User: My target is a PH (Pleckstrin Homology) domain-containing protein from Actinocrispum wychmicini, and my binder is a nanobody.

Target: MLGDVVLGTILLIVILSRRSYHASGPLVIDADGIRWNTGGHDRGIRWDSVQRVRLTGSGIGARIIVWYQPGITPPKPTRRGPYDSYVLLQPAALFGRGPYQPVNEHVRQALAAFAGDKYTQ

Starting nanobody: QVQLQESGGGLVQTGGSLRLSCKASGRTSSIKNMAWSRQAPGKQREFVASISRSDGLAYYSGSVKGRFTVSRDNAKETVYLQMNDLKPEDSAVYYCAASTKFLLSRDLSEYEYWGRGTQVTVSS

The predicted pose of the binder on its target:
């Protein structure tokens, strides 16, 4: 039972990864980092450029925020978050299914699986 | 099938400034990231700075942070390195590099295309 839940989470991350590869606006969180598409523009960051990462907020307004490693200059335009963080993206906004599609638990599970000690809830 | 050409090198006194340019030509639509490296005589080539073509995310080595700025002009297929407060230890041949890999890297082995370099000499 627990193994099925873990495998289901990994499969959902892989399915999201394939949809993000084949569709505009997808989000991939994997061993290399975070990749997403905004308005047809591919974006991404490697874990070695991230000091800390959080999913903050709730519902459709939840945001992935990051603290960059030293020597990193954030992309422009910059979007600041709390406690000197930067807003990376809003997961719900990337999926073209409407404002109420819940992806936050899948994001938390993917961050827990791949971000290592850079992620705490 | 990407060619990179650096320009803007020269001789400058300590504390001076230079701006390097790197123009990409050929099949540039596949290029995701560009970087600057340098090699002084008798030393290994070292990473200086890199920049994402898509959003301007940039990395700097510790030795140049705060003094050098990498920037891009995608319409001209060009990246720049603005070098301020130059020191004798900045003297090197500066090379431009480009990568088709999606994620921006500080690892020079991730860069497939390389220019011929431009000399920067900082005198005391």
């Amino acid at each position: 039972m627990l193994g099925d839940v873990v495998l289901g989470t990994i499969l959902l991350i892989v399915i999201l990864s394939r949809r993000s590869y084949h569709a505009s606006g997808p989000l991939v969180i994997d061993a290399d980092g975070i990749r997403w598409n905004t308005g047809g523009h591919d974006r991404g960051i490697r874990w070695d450029s991230v000091q800390r990462v959080r999913l903050t907020g709730s519902g459709i307004g939840a945001r992935i925020i990051v603290w960059y490693q030293p020597g990193i200059t954030p992309p422009k335009p910059t979007r600041r978050g709390p406690y000197d963080s930067y807003v990376l993206l809003q997961p719900a906004a990337l999926f073209g299914r409407g404002p109420y599609q819940p992806v936050n638990e899948h994001v938390r599970q993917a961050l827990a699986a791949f971000a290592g000690d850079k992620y705490t809830q | 099938q990407v060619q990179l050409q650096e320009s803007g090198g020269g001789l400058v006194q300590t504390g001076g400034s230079l701006r390097l340019s790197c123009k990409a030509s050929g099949r540039t639509s596949s290029i995701k990231n560009m970087a600057w490296s340098r090699q002084a005589p008798g030393k290994q080539r070292e990473f200086v700075a890199s920049i994402s073509r898509s959003d301007g995310l940039a990395y700097y080595s510790g030795s140049v942070k705060g003094r050098f700025t990498v920037s891009r002009d995608n319409a001209k297929e060009t990246v720049y390195l603005q070098m301020n407060d130059l020191k004798p230890e900045d003297s090197a041949v500066y090379y431009c590099a480009a990568s088709t890999k999606f994620l921006l890297s500080r690892d020079l082995s991730e860069y497939e295309y390389w220019g011929r370099g431009t000399q920067v000499t900082v005198s005391s």

Where on the target does the nanobody sit?

Advisor: The site is mostly strands and loops. The target's D32 to W36 and H41 to R46 offer many charged side chains, while its P70 to K76 loop offers prolines, an isoleucine and exposed backbone. The nanobody meets them mainly through CDR2 and CDR3. Numbering runs sequentially along each chain and follows no antibody scheme.

Every structure and every effect on binding here comes from computation, not experiment.

User: What does R106Q do in the binder's CDR3?

Advisor: It is computed to be unfavorable, so the starting design remains the running best. R106 forms a salt bridge with the target's D48 and a hydrogen bond to its backbone. Glutamine lacks the charge for that bridge, which may explain the setback, though the variant has no reliable pose to check.

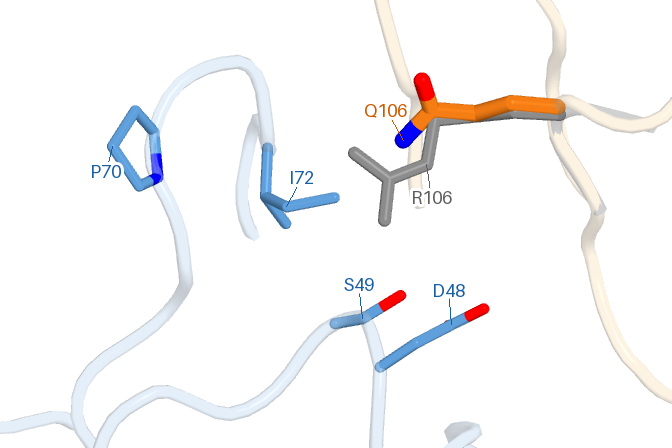
R106Q near target D48 and S49, with the old side chain gray, the new one orange and target residues blue. Dashes in these pictures mark polar contacts in a single prediction; only those that persist from model to model count as bonds in the text.

User: And Y59N, in CDR2?

Advisor: By the model, this design is far more likely to bind, and it becomes the running best. Tyrosine and asparagine both rest against the target's I72, and elsewhere the binder's R106 loses its hydrogen bond to the backbone of target D48. A small polar side chain may suit this spot, but the contacts do not explain so large a gain.

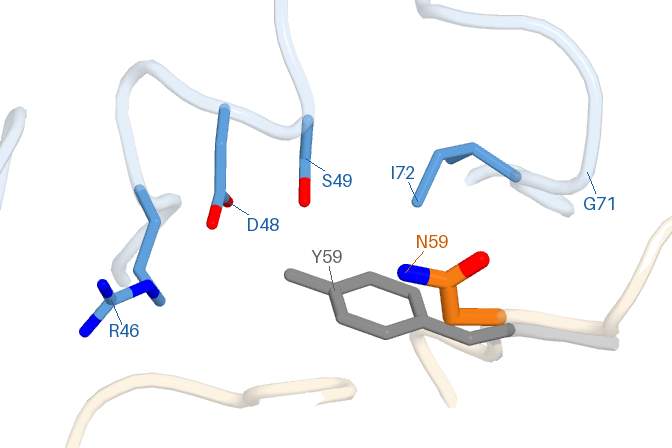
Y59N with target R46, D48, G71 and I72.

User: What about K32R, in CDR1?

Advisor: The edit is computed to be favorable and is carried forward with Y59N. The lysine has no consistent partner, whereas arginine forms a salt bridge with the target's D42. Both are positive, so arginine's longer reach and broader charged group probably make the difference. The gain comes even though the binder's F102 loses contact with target G44.

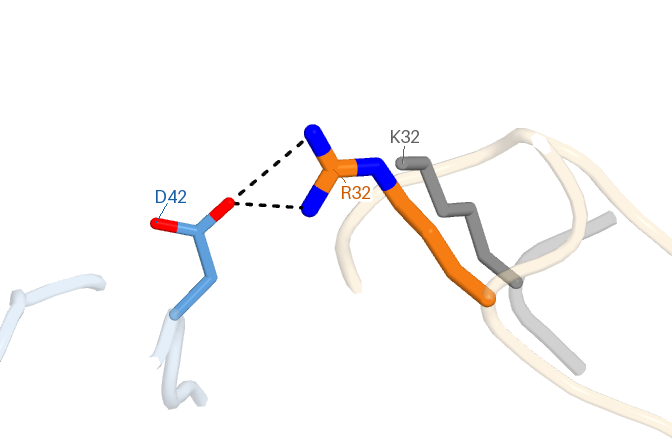
K32R with target D42.

User: What happens with N59Y, which restores the tyrosine?

Advisor: Binding becomes far less likely, by the model, so N59 stays. Tyrosine touches the target's G71 as well as I72, and the binder's R106 regains a salt bridge and a hydrogen bond with target D48. Those additions leave the loss unexplained, and they show that more contacts need not mean a better design.

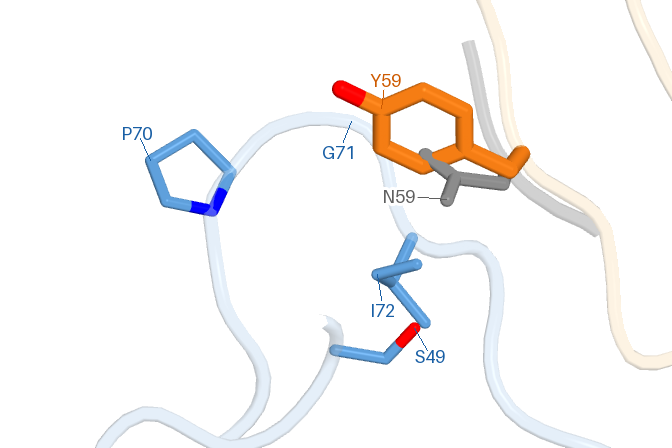
N59Y with target P70, G71 and I72.

User: And N59I at the same position?

Advisor: That is computed to be strongly unfavorable. Asparagine lies against the target's I72, but the isoleucine variant cannot be placed with confidence. Since tyrosine also fares poorly, the position seems to prefer a compact polar residue despite its hydrophobic neighbor.

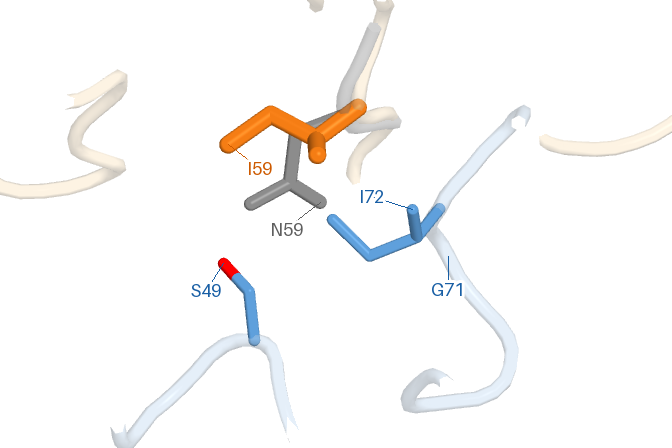
N59I with target S49, G71 and I72.

User: How does F102W fare in CDR3?

Advisor: The model makes it more likely to bind, and it joins Y59N/K32R in the running best. Phenylalanine lies against the target's R35, D42 and R43. Tryptophan keeps the packing with R35 and D42 and makes a hydrogen bond to the R43 backbone. Its ring NH, a donor that phenylalanine lacks, plausibly accounts for the gain.

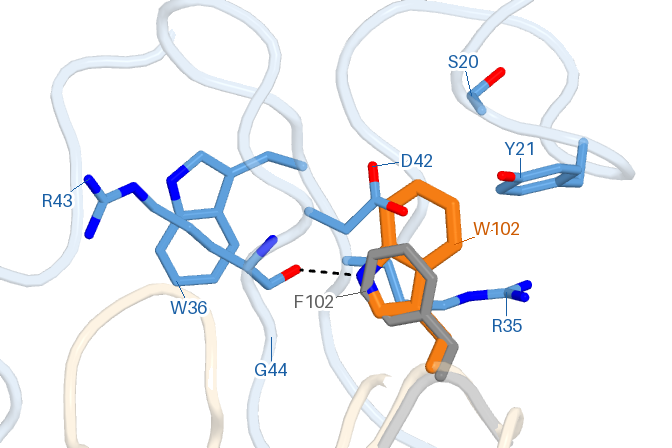
F102W with target R35, D42 and R43.

User: What does the neighboring edit L103I do?

Advisor: It is computed to be highly unfavorable and is not kept. Leucine nestles among the target's D32, R35, G44, I45 and R46, where even charged residues offer nonpolar carbons to pack against. The isoleucine variant has no dependable pose. Branching closer to the backbone may spoil the fit, even at equal size.

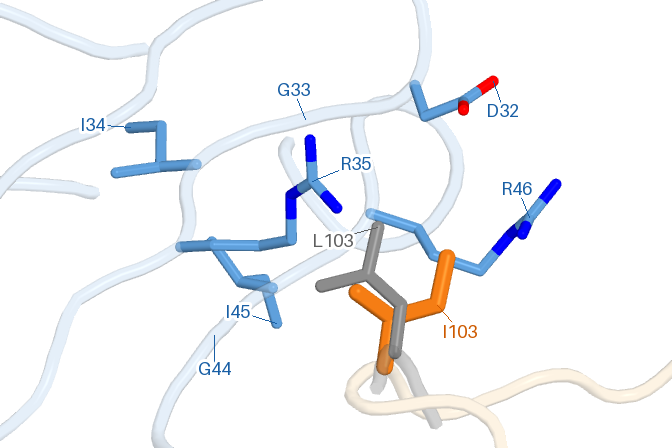
L103I with target D32, R35, G44, I45 and R46.

User: And S105Y, also in CDR3?

Advisor: This variant is much less likely to bind than the running best, by the model. Serine only grazes the target's R46, and with tyrosine the binder's placement is uncertain. There may be too little room for a ring.

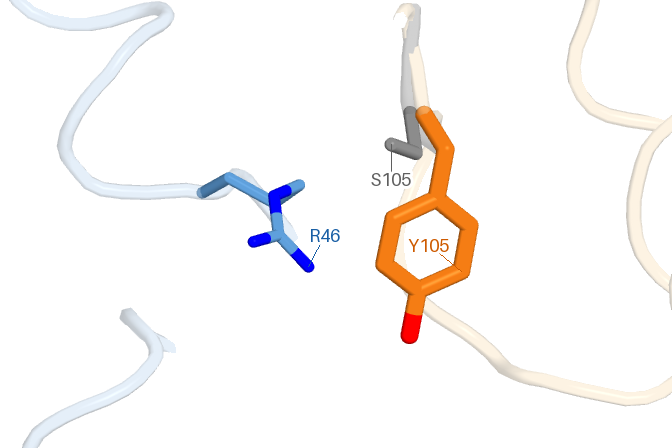
S105Y with target R46.

User: What about S105Q?

Advisor: Glutamine is also computed to be strongly unfavorable, so S105 stays. Serine's light touch on target R46 gives way to no trustworthy pose. Both replacements are larger, suggesting that a small residue matters for clearance or for the loop's shape.

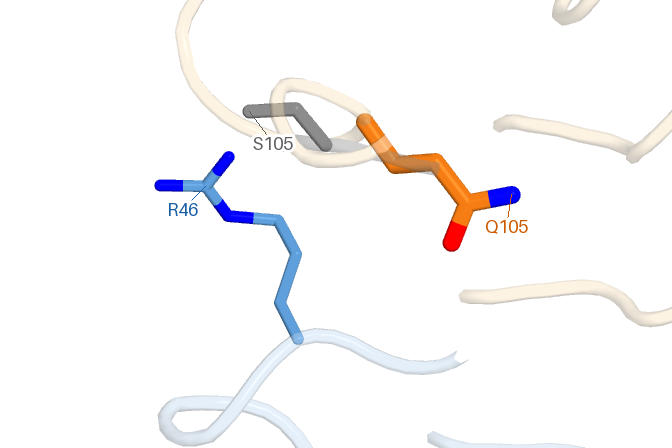
S105Q with target R46.

User: How does L103Y compare with the running best?

Advisor: By the model, it is far less likely to bind. Leucine's broad contact, including target R35 and I45, has no reliable counterpart in this variant. A rigid ring probably cannot match the surface that leucine follows.

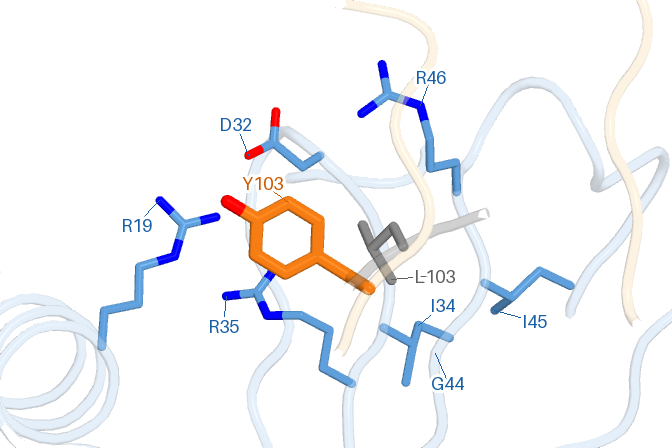
L103Y with target D32, R35, I45 and R46.

User: Back in CDR2, what does S54H do?

Advisor: The edit is computed to be unfavorable by a wide margin and is dropped. Serine hydrogen-bonds to the backbone of the target's D42, while histidine holds no consistent contact. A short hydroxyl can approach a backbone closely, and the bulkier ring probably cannot reproduce that geometry.

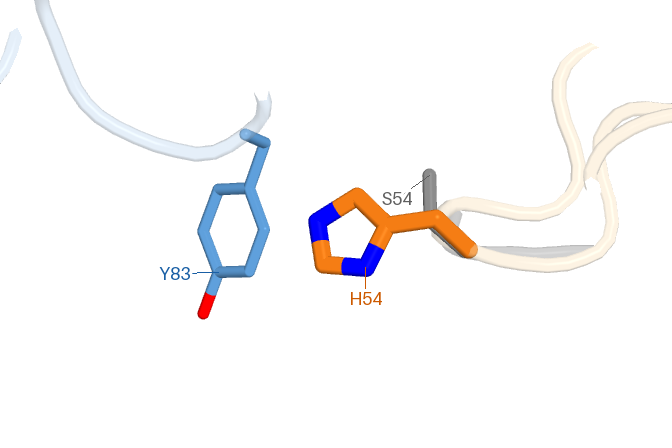
S54H with target Y83, the old binder laid onto the new pose.

User: And D55N, next to it?

Advisor: Binding is much less likely, by the model, so D55 stays. Aspartate forms a salt bridge with the target's R43, rests on P75 and shares a backbone hydrogen bond with K76. The asparagine variant has no clear placement. Because it keeps nearly the same shape, the lost negative charge is the likely cause.

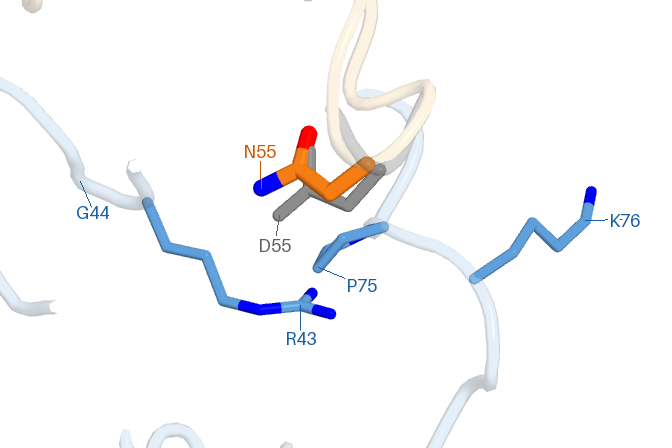
D55N with target R43, P75 and K76.

User: What comes of L57P in the same loop?

Advisor: It is computed to be very unfavorable, and the running best stands. Leucine lies against the target's I45, P74 and P75, a nonpolar patch spanning strand and loop. No convincing pose emerges with proline, which has less reach and may also distort the CDR2 backbone.

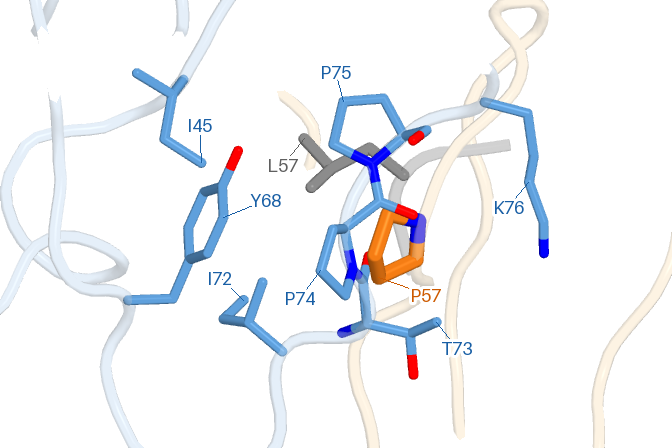
L57P with target I45, P74 and P75.

User: How about A58I?

Advisor: The model rates this design far less likely to bind, so it is set aside. Alanine pairs backbone to backbone with the target's T73, and the variant's pose is unresolved. Isoleucine could in principle make the same bond, but its bulk may keep the two chains apart.

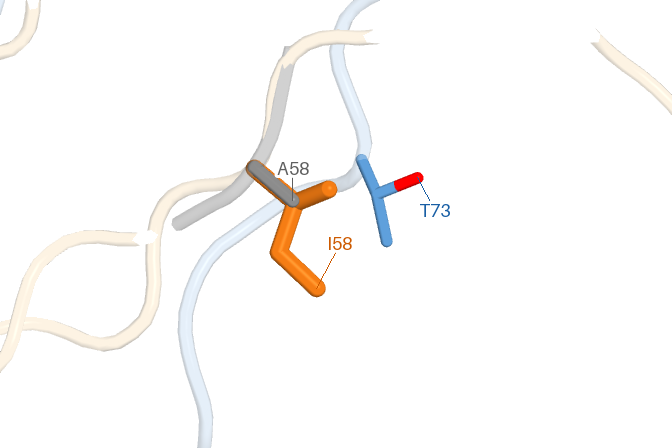
A58I with target T73.

User: What does G56L do, also in CDR2?

Advisor: It is computed to be strongly unfavorable and is not carried forward. Glycine just brushes the target's T73, P74 and P75, and the leucine variant cannot be positioned reliably. A side chain may crowd this spot or disfavor a turn that glycine allows.

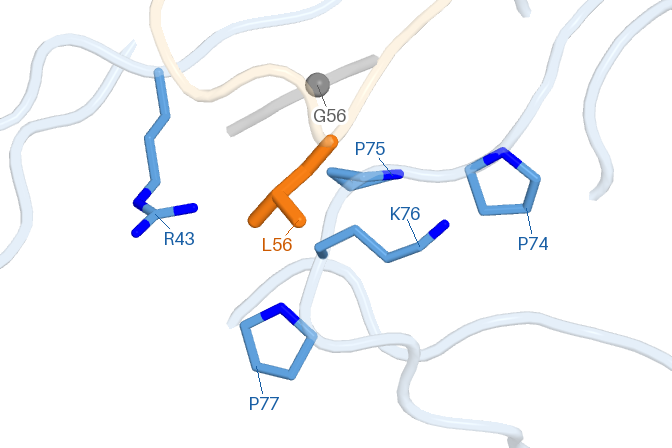
G56L with target P74, P75 and K76.

User: And W102Y, in CDR3?

Advisor: Tyrosine makes binding far less likely, by the model, so W102 stays. Tryptophan contacts the target's R35 and D42 and bonds to the R43 backbone, whereas the variant's placement is doubtful. Phenylalanine does give a defined pose in earlier designs, so tyrosine's hydroxyl may be badly placed, as well as a poor substitute for the ring NH.

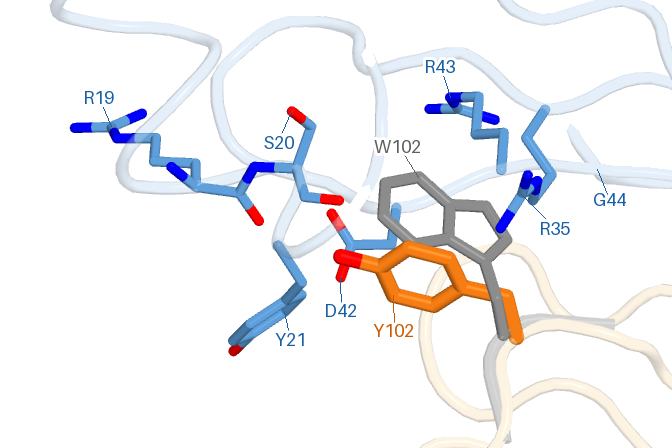
W102Y with target R35, D42 and R43.

User: What about G56S?

Advisor: This edit is computed to be highly unfavorable, and glycine is retained. Its faint contact with the target's T73 to P75 gives way to an uncertain pose. Small serine fares poorly just as leucine does, which suggests a need for glycine's backbone freedom or for no side chain at all.

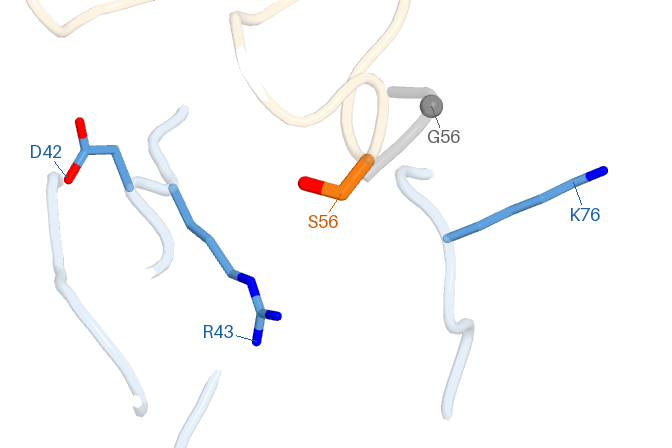
G56S with target D42, R43 and K76.

User: How does the trial of L103M turn out?

Advisor: By the model, it is much less likely to bind, so L103 stays. Methionine touches the same target residues as leucine, plus G33, so the contacts do not explain the drop. Taken with isoleucine and tyrosine, it suggests that leucine's particular shape matters more than hydrophobicity alone.

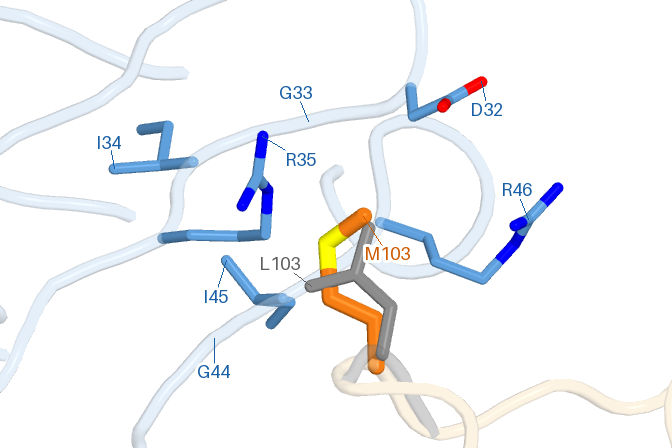
L103M with target D32, G33, R35, I45 and R46.

User: Which design is best overall?

Advisor: It is K32R/Y59N/F102W, which has a confidently predicted interface and is far more likely to bind than the start, by the model.

Its sequence: QVQLQESGGGLVQTGGSLRLSCKASGRTSSIRNMAWSRQAPGKQREFVASISRSDGLANYSGSVKGRFTVSRDNAKETVYLQMNDLKPEDSAVYYCAASTKWLLSRDLSEYEYWGRGTQVTVSS

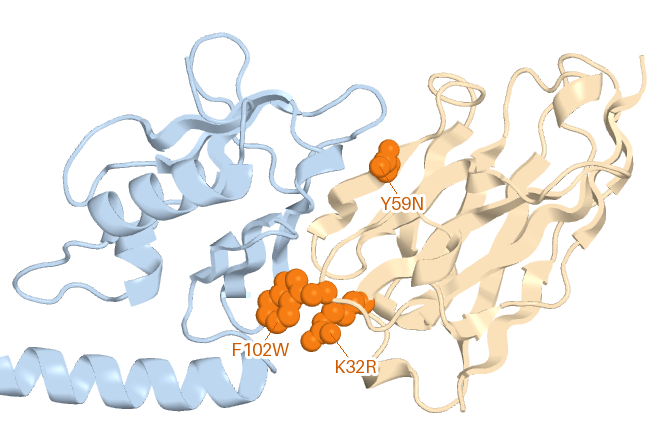
The whole final complex, with the target pale blue, the binder pale orange and the side chains changed by K32R/Y59N/F102W as orange spheres.

User: What does this target want from a binder?

Advisor: Along the target's strands, the predictions favor complementary charges and closely fitted side chains. The binder's R32 pairs with target D42, and its D55 with target R43, while its S54 and W102 hydrogen-bond to the backbone of those same two residues. Binder position 103 favors leucine, set among target D32, R35 and G44 to R46.

Along the target's loop, the predicted interface rests on backbone pairing, from binder D55, A58 and framework Y60 to target K76, T73 and G71 respectively. The binder's L57 covers target I45, P74 and P75, its framework K65 leans on G71, and its small polar N59 sits against I72.

The predictions argue against enlarging binder S54, G56, A58 or S105, neutralizing D55, or placing proline at 57, tyrosine or isoleucine at 59, or tyrosine at 102. R106Q is also disfavored in the starting design, although R106 is not among the final contacts. At 103, they favor keeping leucine even over relatives as close as isoleucine and methionine.